User: The target is a MarR family transcriptional regulator from Bacillota.

Target sequence: MATYTHCINFVLTIAQHEVFLTFSETLSKFGITPGQYGVLACLWESQGGITPKEIASALHVENSTISGVLDRMQKQGLVTRILNPENRRSIHVKATAKGMALKEPLLQEVEQLNQQVLQDLTAQEQVQLFNLLRRIKGVSIDTM

Starting nanobody, numbered sequentially along the chain: EVQLVESGGGLVQAGGSLRLSCVASGITISKRIMAWYRQPPGNERDWVATITVSGTYYADSVKGRFTVSRDNAKNTLYLQMNSLEPEDTATYYCWDVDSEIWGQGTLVTVSS

Modelled complex:
Amino acid sequence: MATYTHCINFVLTIAQHEVFLTFSETLSKFGITPGQYGVLACLWESQGGITPKEIASALHVENSTISGVLDRMQKQGLVTRILNPENRRSIHVKATAKGMALKEPLLQEVEQLNQQVLQDLTAQEQVQLFNLLRRIKGVSIDTM
Amino acid sequence: EVQLVESGGGLVQAGGSLRLSCVASGITISKRIMAWYRQPPGNERDWVATITVSGTYYADSVKGRFTVSRDNAKNTLYLQMNSLEPEDTATYYCWDVDSEIWGQGTLVTVSS
């Protein structure tokens, strides 16, 4: 029976799981999870921190999920919560110096992980894959 | 008190080599994430290289020419710099990620 293997939701779930396992193994050497990498990536691009709600929106996860992730990251010294004087004292999250210092090594590891995960695809197929995924209804990923 | 002391800088001709040292005290570097940064005259500090327990990582501008390493017995971080060019002229700093301590820096000047 191959009906469920023709279902896009099932296929994407399998693919995401295998990618997640590969990323988790490598990122554990830095003491972080793929979810925590996602949070750091959001913070590296911000200039004064961003709200937990903005992080949840960018990563397409529930606010309650981000709250737990941020609690663990704060205990690890990777992030801190601050009042943002520019945003009328809202609570923002920013990367600590430790979280910032991980940026360049992690970007290089993720590049290598992308190559590892996609190694059985040609360069043309890799470009096509990302383009097609961006066209799925509801997917919002920067095209630059 | 944690201290990082860089040495080994100096004036060198383009194409030459230098080895920088960073001696640590007050911490044990063996399992720490350590990095080299450089600050060209009048510019911001730029990342050069990082060493972790499992690997080494380099900025594109130095990849293939520079090598970061450590000698745990001497509690010392090294940066071997080969094929130096004038654009490598900078003050070089070592940095410990966990304590957020910087060294005082060592000046490297590469003349053409």

All structures and outcomes here are computed, and none is confirmed by experiment.

Does binding get worse or better with I33V/D98K?

Model: Worse, the prediction says. In the starting binder, Ile33 in CDR1 rests against target Leu102, and Asp98 in CDR3 forms a salt bridge with target Lys98. The variant has no reliable pose. Placing lysine opposite lysine may cause repulsion, but the shorter valine could also contribute.

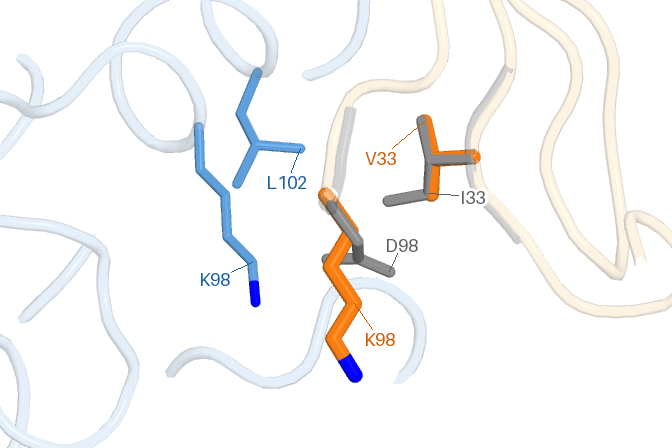
I33V/D98K laid onto the earlier pose near target Lys98 and Leu102, with old side chains gray, new ones orange and target residues blue. Dashes in these pictures mark polar contacts in a single prediction; a bond that most other predictions lack is treated as absent in the text.

User: What happens to binding when the binder carries V97L/D98K?

Model: Predicted binding deteriorates. Binder Val97 and Asp98 both contact target Lys98, and with the pair replaced, the complex cannot be modelled with confidence. The shared charge reversal is a plausible cause, though neither mutation is tested alone. The starting design remains the running best.

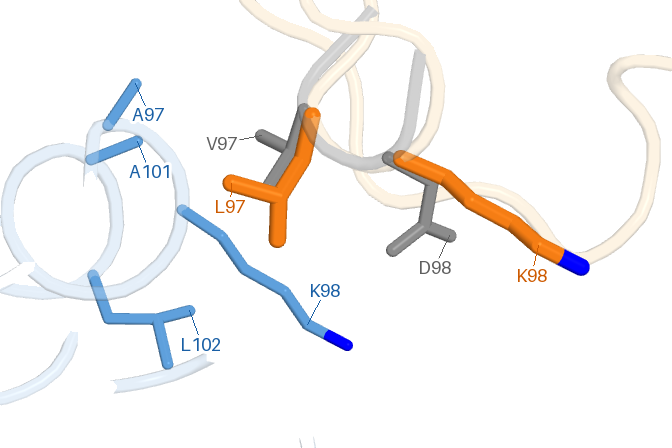
V97L/D98K laid onto the earlier pose, beside target Ala97, Lys98, Ala101 and Leu102.

User: Would V97Y bind any differently from the running best?

Model: Yes, it is predicted to bind more strongly. Where valine touches only target Lys98, tyrosine also reaches Leu102. Its broad ring probably covers both the leucine and the hydrocarbon stem of the lysine, burying more nonpolar surface. V97Y is carried forward.

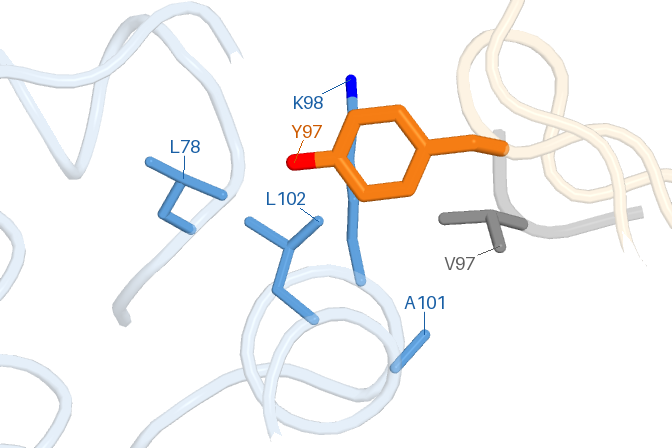
V97Y with target Leu78, Lys98, Ala101 and Leu102.

User: Does Y97H improve affinity?

Model: No, predicted affinity drops sharply. Tyrosine's contacts with target Lys98 and Leu102 give way to an uncertain pose. Histidine is aromatic too, but smaller and more polar, so a ring alone seems insufficient here.

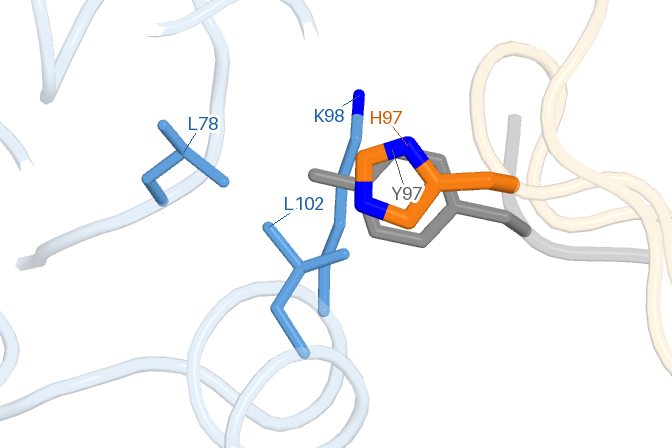
Y97H with target Leu78, Lys98 and Leu102.

User: Should I worry that Y97T might wreck binding?

Model: Yes, binding is predicted to worsen greatly, and no dependable pose emerges. Threonine is probably too short to span target Lys98 and Leu102 as tyrosine does. The similarly sized valine does support a pose, which suggests that polarity matters as well as reach.

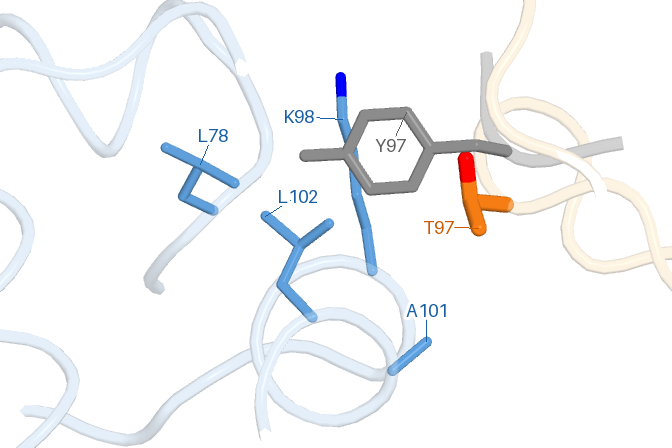
Y97T with target Leu78, Lys98, Ala101 and Leu102.

User: Is binding worse or better with Y97E/D98W?

Model: Far worse, by prediction. In the running best, binder Tyr97 lies against target Lys98 and Leu102, while Asp98 only grazes that lysine. The variant cannot be placed reliably. Glutamate would fit the pattern of polar residues faring poorly at 97, but the bulky tryptophan may share the blame.

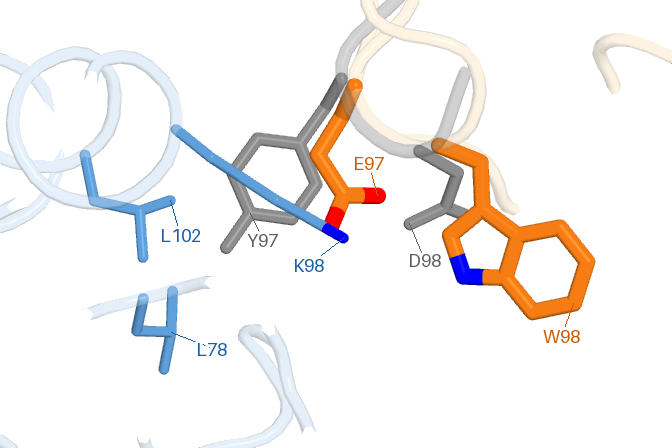
Y97E/D98W laid onto the earlier pose, near target Leu78, Lys98 and Leu102.

User: What happens to binding with T52W/D98T?

Model: It is expected to deteriorate badly. Binder Thr52 in CDR2 sits against target Phe30, and Asp98 lightly touches target Lys98; after the mutations, the pose is uncertain. Tryptophan may crowd Phe30, and threonine removes a complementary charge, but their effects cannot be separated.

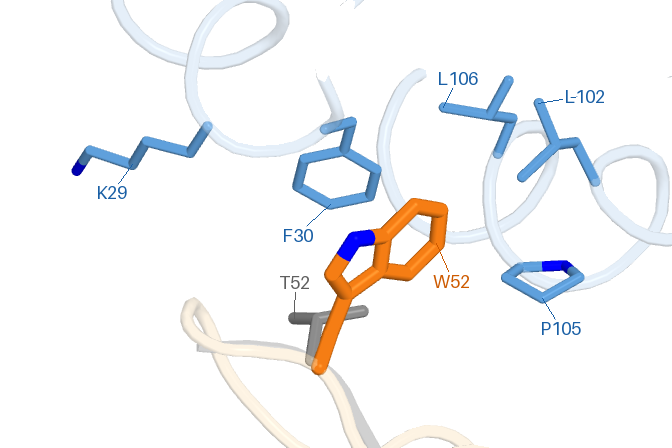
T52W with target Lys29, Phe30, Leu102, Pro105 and Leu106.

User: Would S54G make any difference against the running best?

Model: Yes, modelled binding is stronger. Binder Ser54 leans on target Lys29, whereas glycine hardly reaches it, so the contacts do not explain the gain. Glycine permits backbone angles that other residues resist and may let the CDR2 turn settle more comfortably. S54G joins V97Y in the running best.

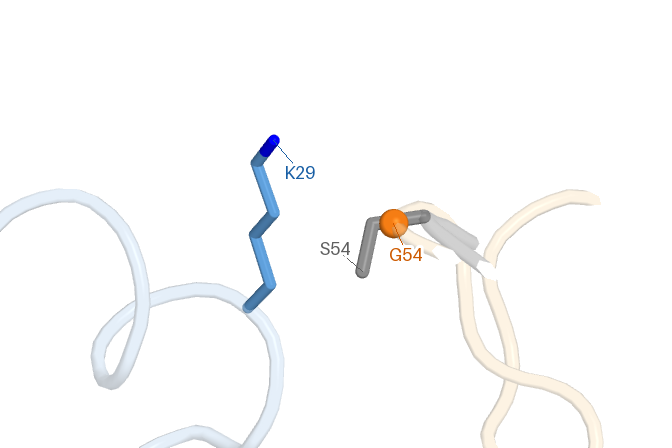
S54G beside target Lys29.

User: Is affinity improved by T52I/V53E?

Model: Yes, predicted affinity improves. Binder Ile52 keeps threonine's contact with target Phe30 and offers the ring a wholly nonpolar side chain. Val53 rests on target Lys29 in the running best, while Glu53 just brushes it, with no salt bridge, though the opposite charges may still attract. Neither mutation can take sole credit, and both are kept.

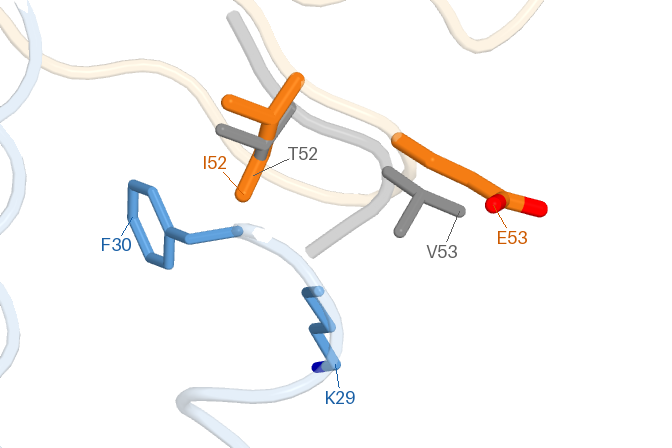
T52I/V53E with target Lys29 and Phe30.

User: I'm worried T50S might harm binding. Should I be?

Model: Yes, binding is predicted to worsen. Threonine and serine at this CDR2 position both touch target Pro105, so the contact itself survives. The lost methyl group probably makes for a looser fit against the proline ring. Thr50 stays.

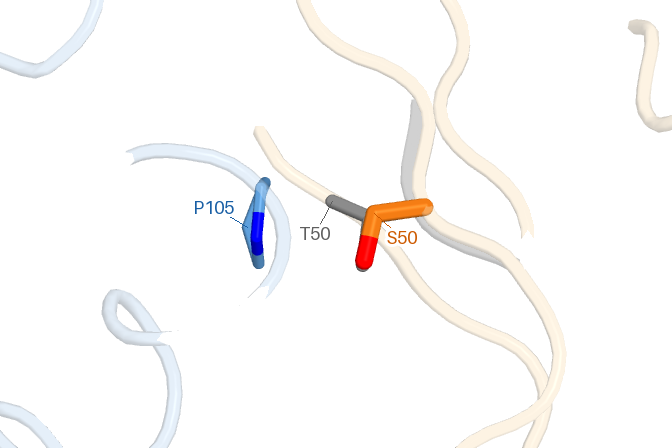
T50S beside target Pro105.

User: Does I52P make binding worse or better?

Model: Much worse, according to the prediction. Proline still meets target Phe30, as isoleucine does, so the contacts leave the drop unexplained. Proline restricts the backbone and lacks an amide hydrogen, which could distort CDR2.

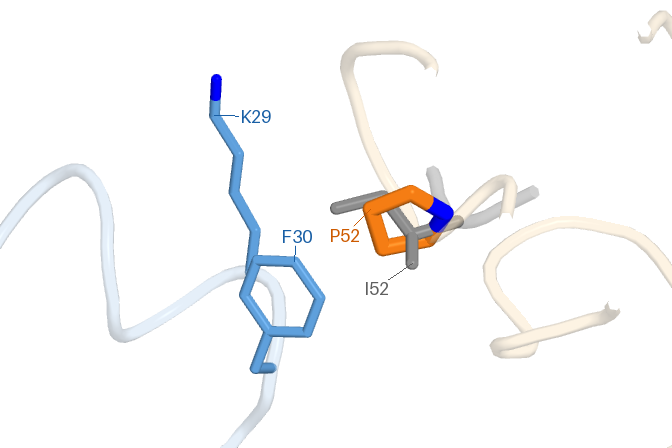
I52P with target Lys29 and Phe30.

User: What becomes of binding when the binder carries D98Y?

Model: Computed binding deteriorates. In the current running best, binder Asp98 again forms a salt bridge with target Lys98, whereas tyrosine makes only glancing contact. This mutation comes alone, so it is the clearest sign that the negative charge is useful here.

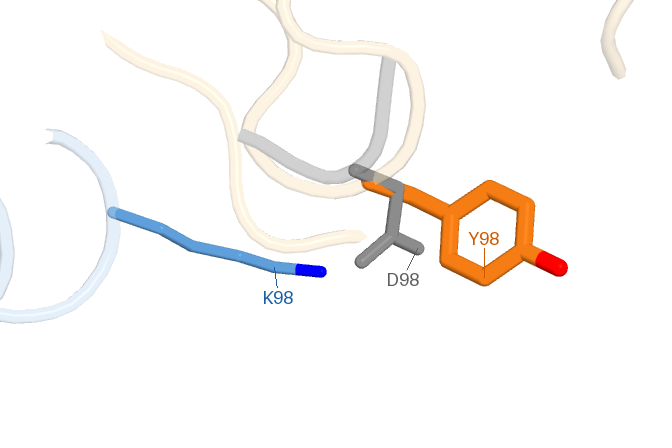
D98Y beside target Lys98.

User: Would E53Q/Y57N bind differently from the running best?

Model: Yes, far more weakly in the prediction. Binder residue 53 skims target Lys29 either way. Tyr57 in CDR2 lies against target Phe30, Pro105, Gln108 and Glu109 and hydrogen bonds to Glu109. Asparagine still touches Pro105 and Glu109 and hydrogen bonds to both Gln108 and Glu109, but loses Phe30. The missing ring is a likely cause, although the charge at 53 disappears too.

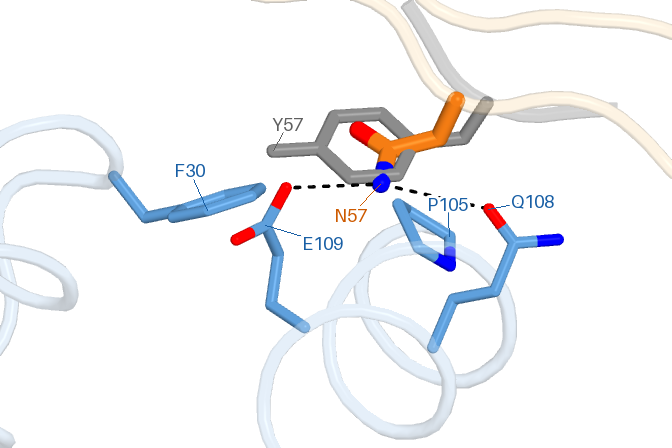
Y57N with target Phe30, Pro105, Gln108 and Glu109.

User: Does Y57M/D98N raise affinity?

Model: No, predicted affinity falls steeply. Methionine reaches the same four target residues as Tyr57 but loses the hydrogen bond to Glu109. Binder Asn98 trades the salt bridge with target Lys98 for a faint contact. Two polar interactions vanish together, and either or both could be responsible.

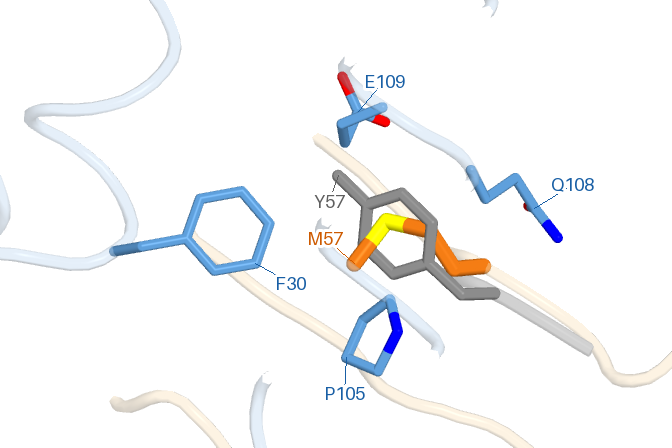
Y57M with target Phe30, Pro105, Gln108 and Glu109.

User: Is there reason to worry about Y58F?

Model: No, it leaves predicted binding about level. Binder residue 58 hydrogen bonds to target Gln108 through its backbone, which phenylalanine does equally well. The hydroxyl appears dispensable, but with no gain the running best keeps Tyr58.

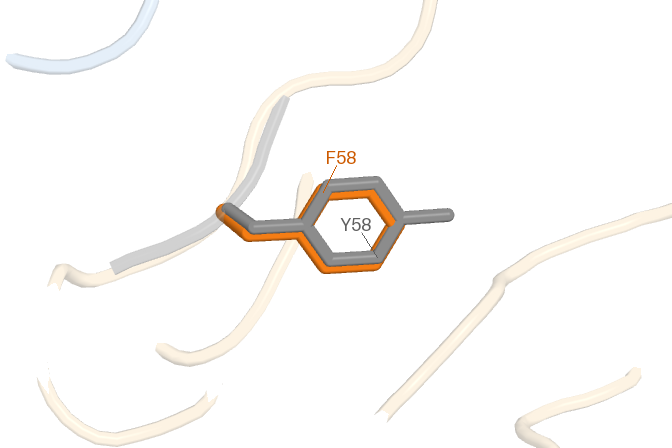
Y58F, with no target residue close enough to be drawn.

User: Is binding worse or better with Y57N alone?

Model: Far worse, as modelled. Asparagine again keeps contact with target Pro105 and Glu109, adds a hydrogen bond to Gln108 and gives up Phe30. This mutation therefore suffices for a large loss without E53Q. An extra hydrogen bond apparently cannot replace the surface that tyrosine's ring covers.

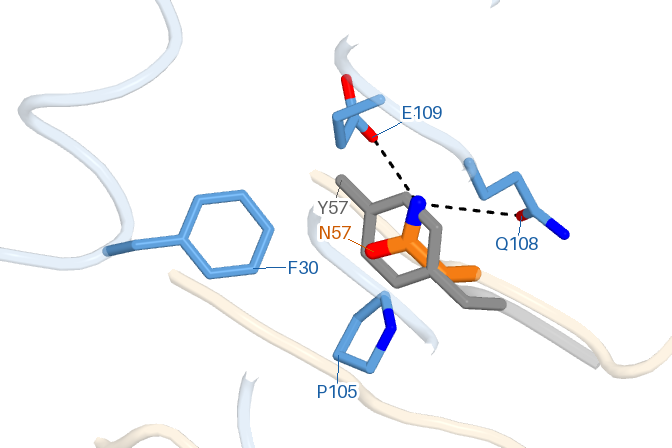
Y57N with target Phe30, Pro105, Gln108 and Glu109.

User: Which design is best overall?

Model: The one carrying T52I/V53E/S54G/V97Y. It is predicted to bind far better than the starting nanobody, and its modelled interface is confident.

Its sequence is: EVQLVESGGGLVQAGGSLRLSCVASGITISKRIMAWYRQPPGNERDWVATIIEGGTYYADSVKGRFTVSRDNAKNTLYLQMNSLEPEDTATYYCWDYDSEIWGQGTLVTVSS

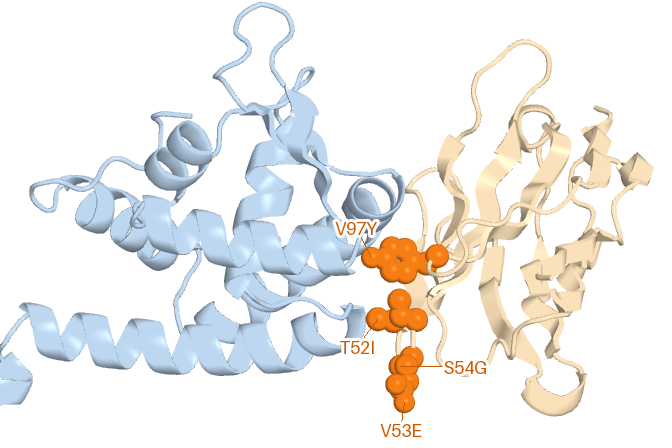
The whole final complex, with the target pale blue, the binder pale orange and side chains that differ from the start as orange spheres.

User: What does this target want from a binder?

Model: The predictions favor nonpolar coverage of its helical surface around Phe30, Leu102 and Pro105, supported by a few polar links. Two binder tyrosines stand out: Tyr57 spans target Phe30 to Glu109 and hydrogen bonds to the latter, while Tyr97 covers target Lys98 and Leu102. Binder Asp98 supplies a negative charge for that lysine, and Thr50 suits target Pro105.

In CDR2, the predictions also favor glycine at 54 and the pairing of Ile52, against target Phe30, with Glu53. Position 58 contributes through its backbone and accepts either tyrosine or phenylalanine. Binder Ile33, Trp47, Trp95 and Glu100 complete the interface, but none is varied alone, so their preferences remain open.

The changes to avoid, on these predictions, are smaller polar residues at 57 or 97, proline at 52, serine at 50 and giving up the acid at 98.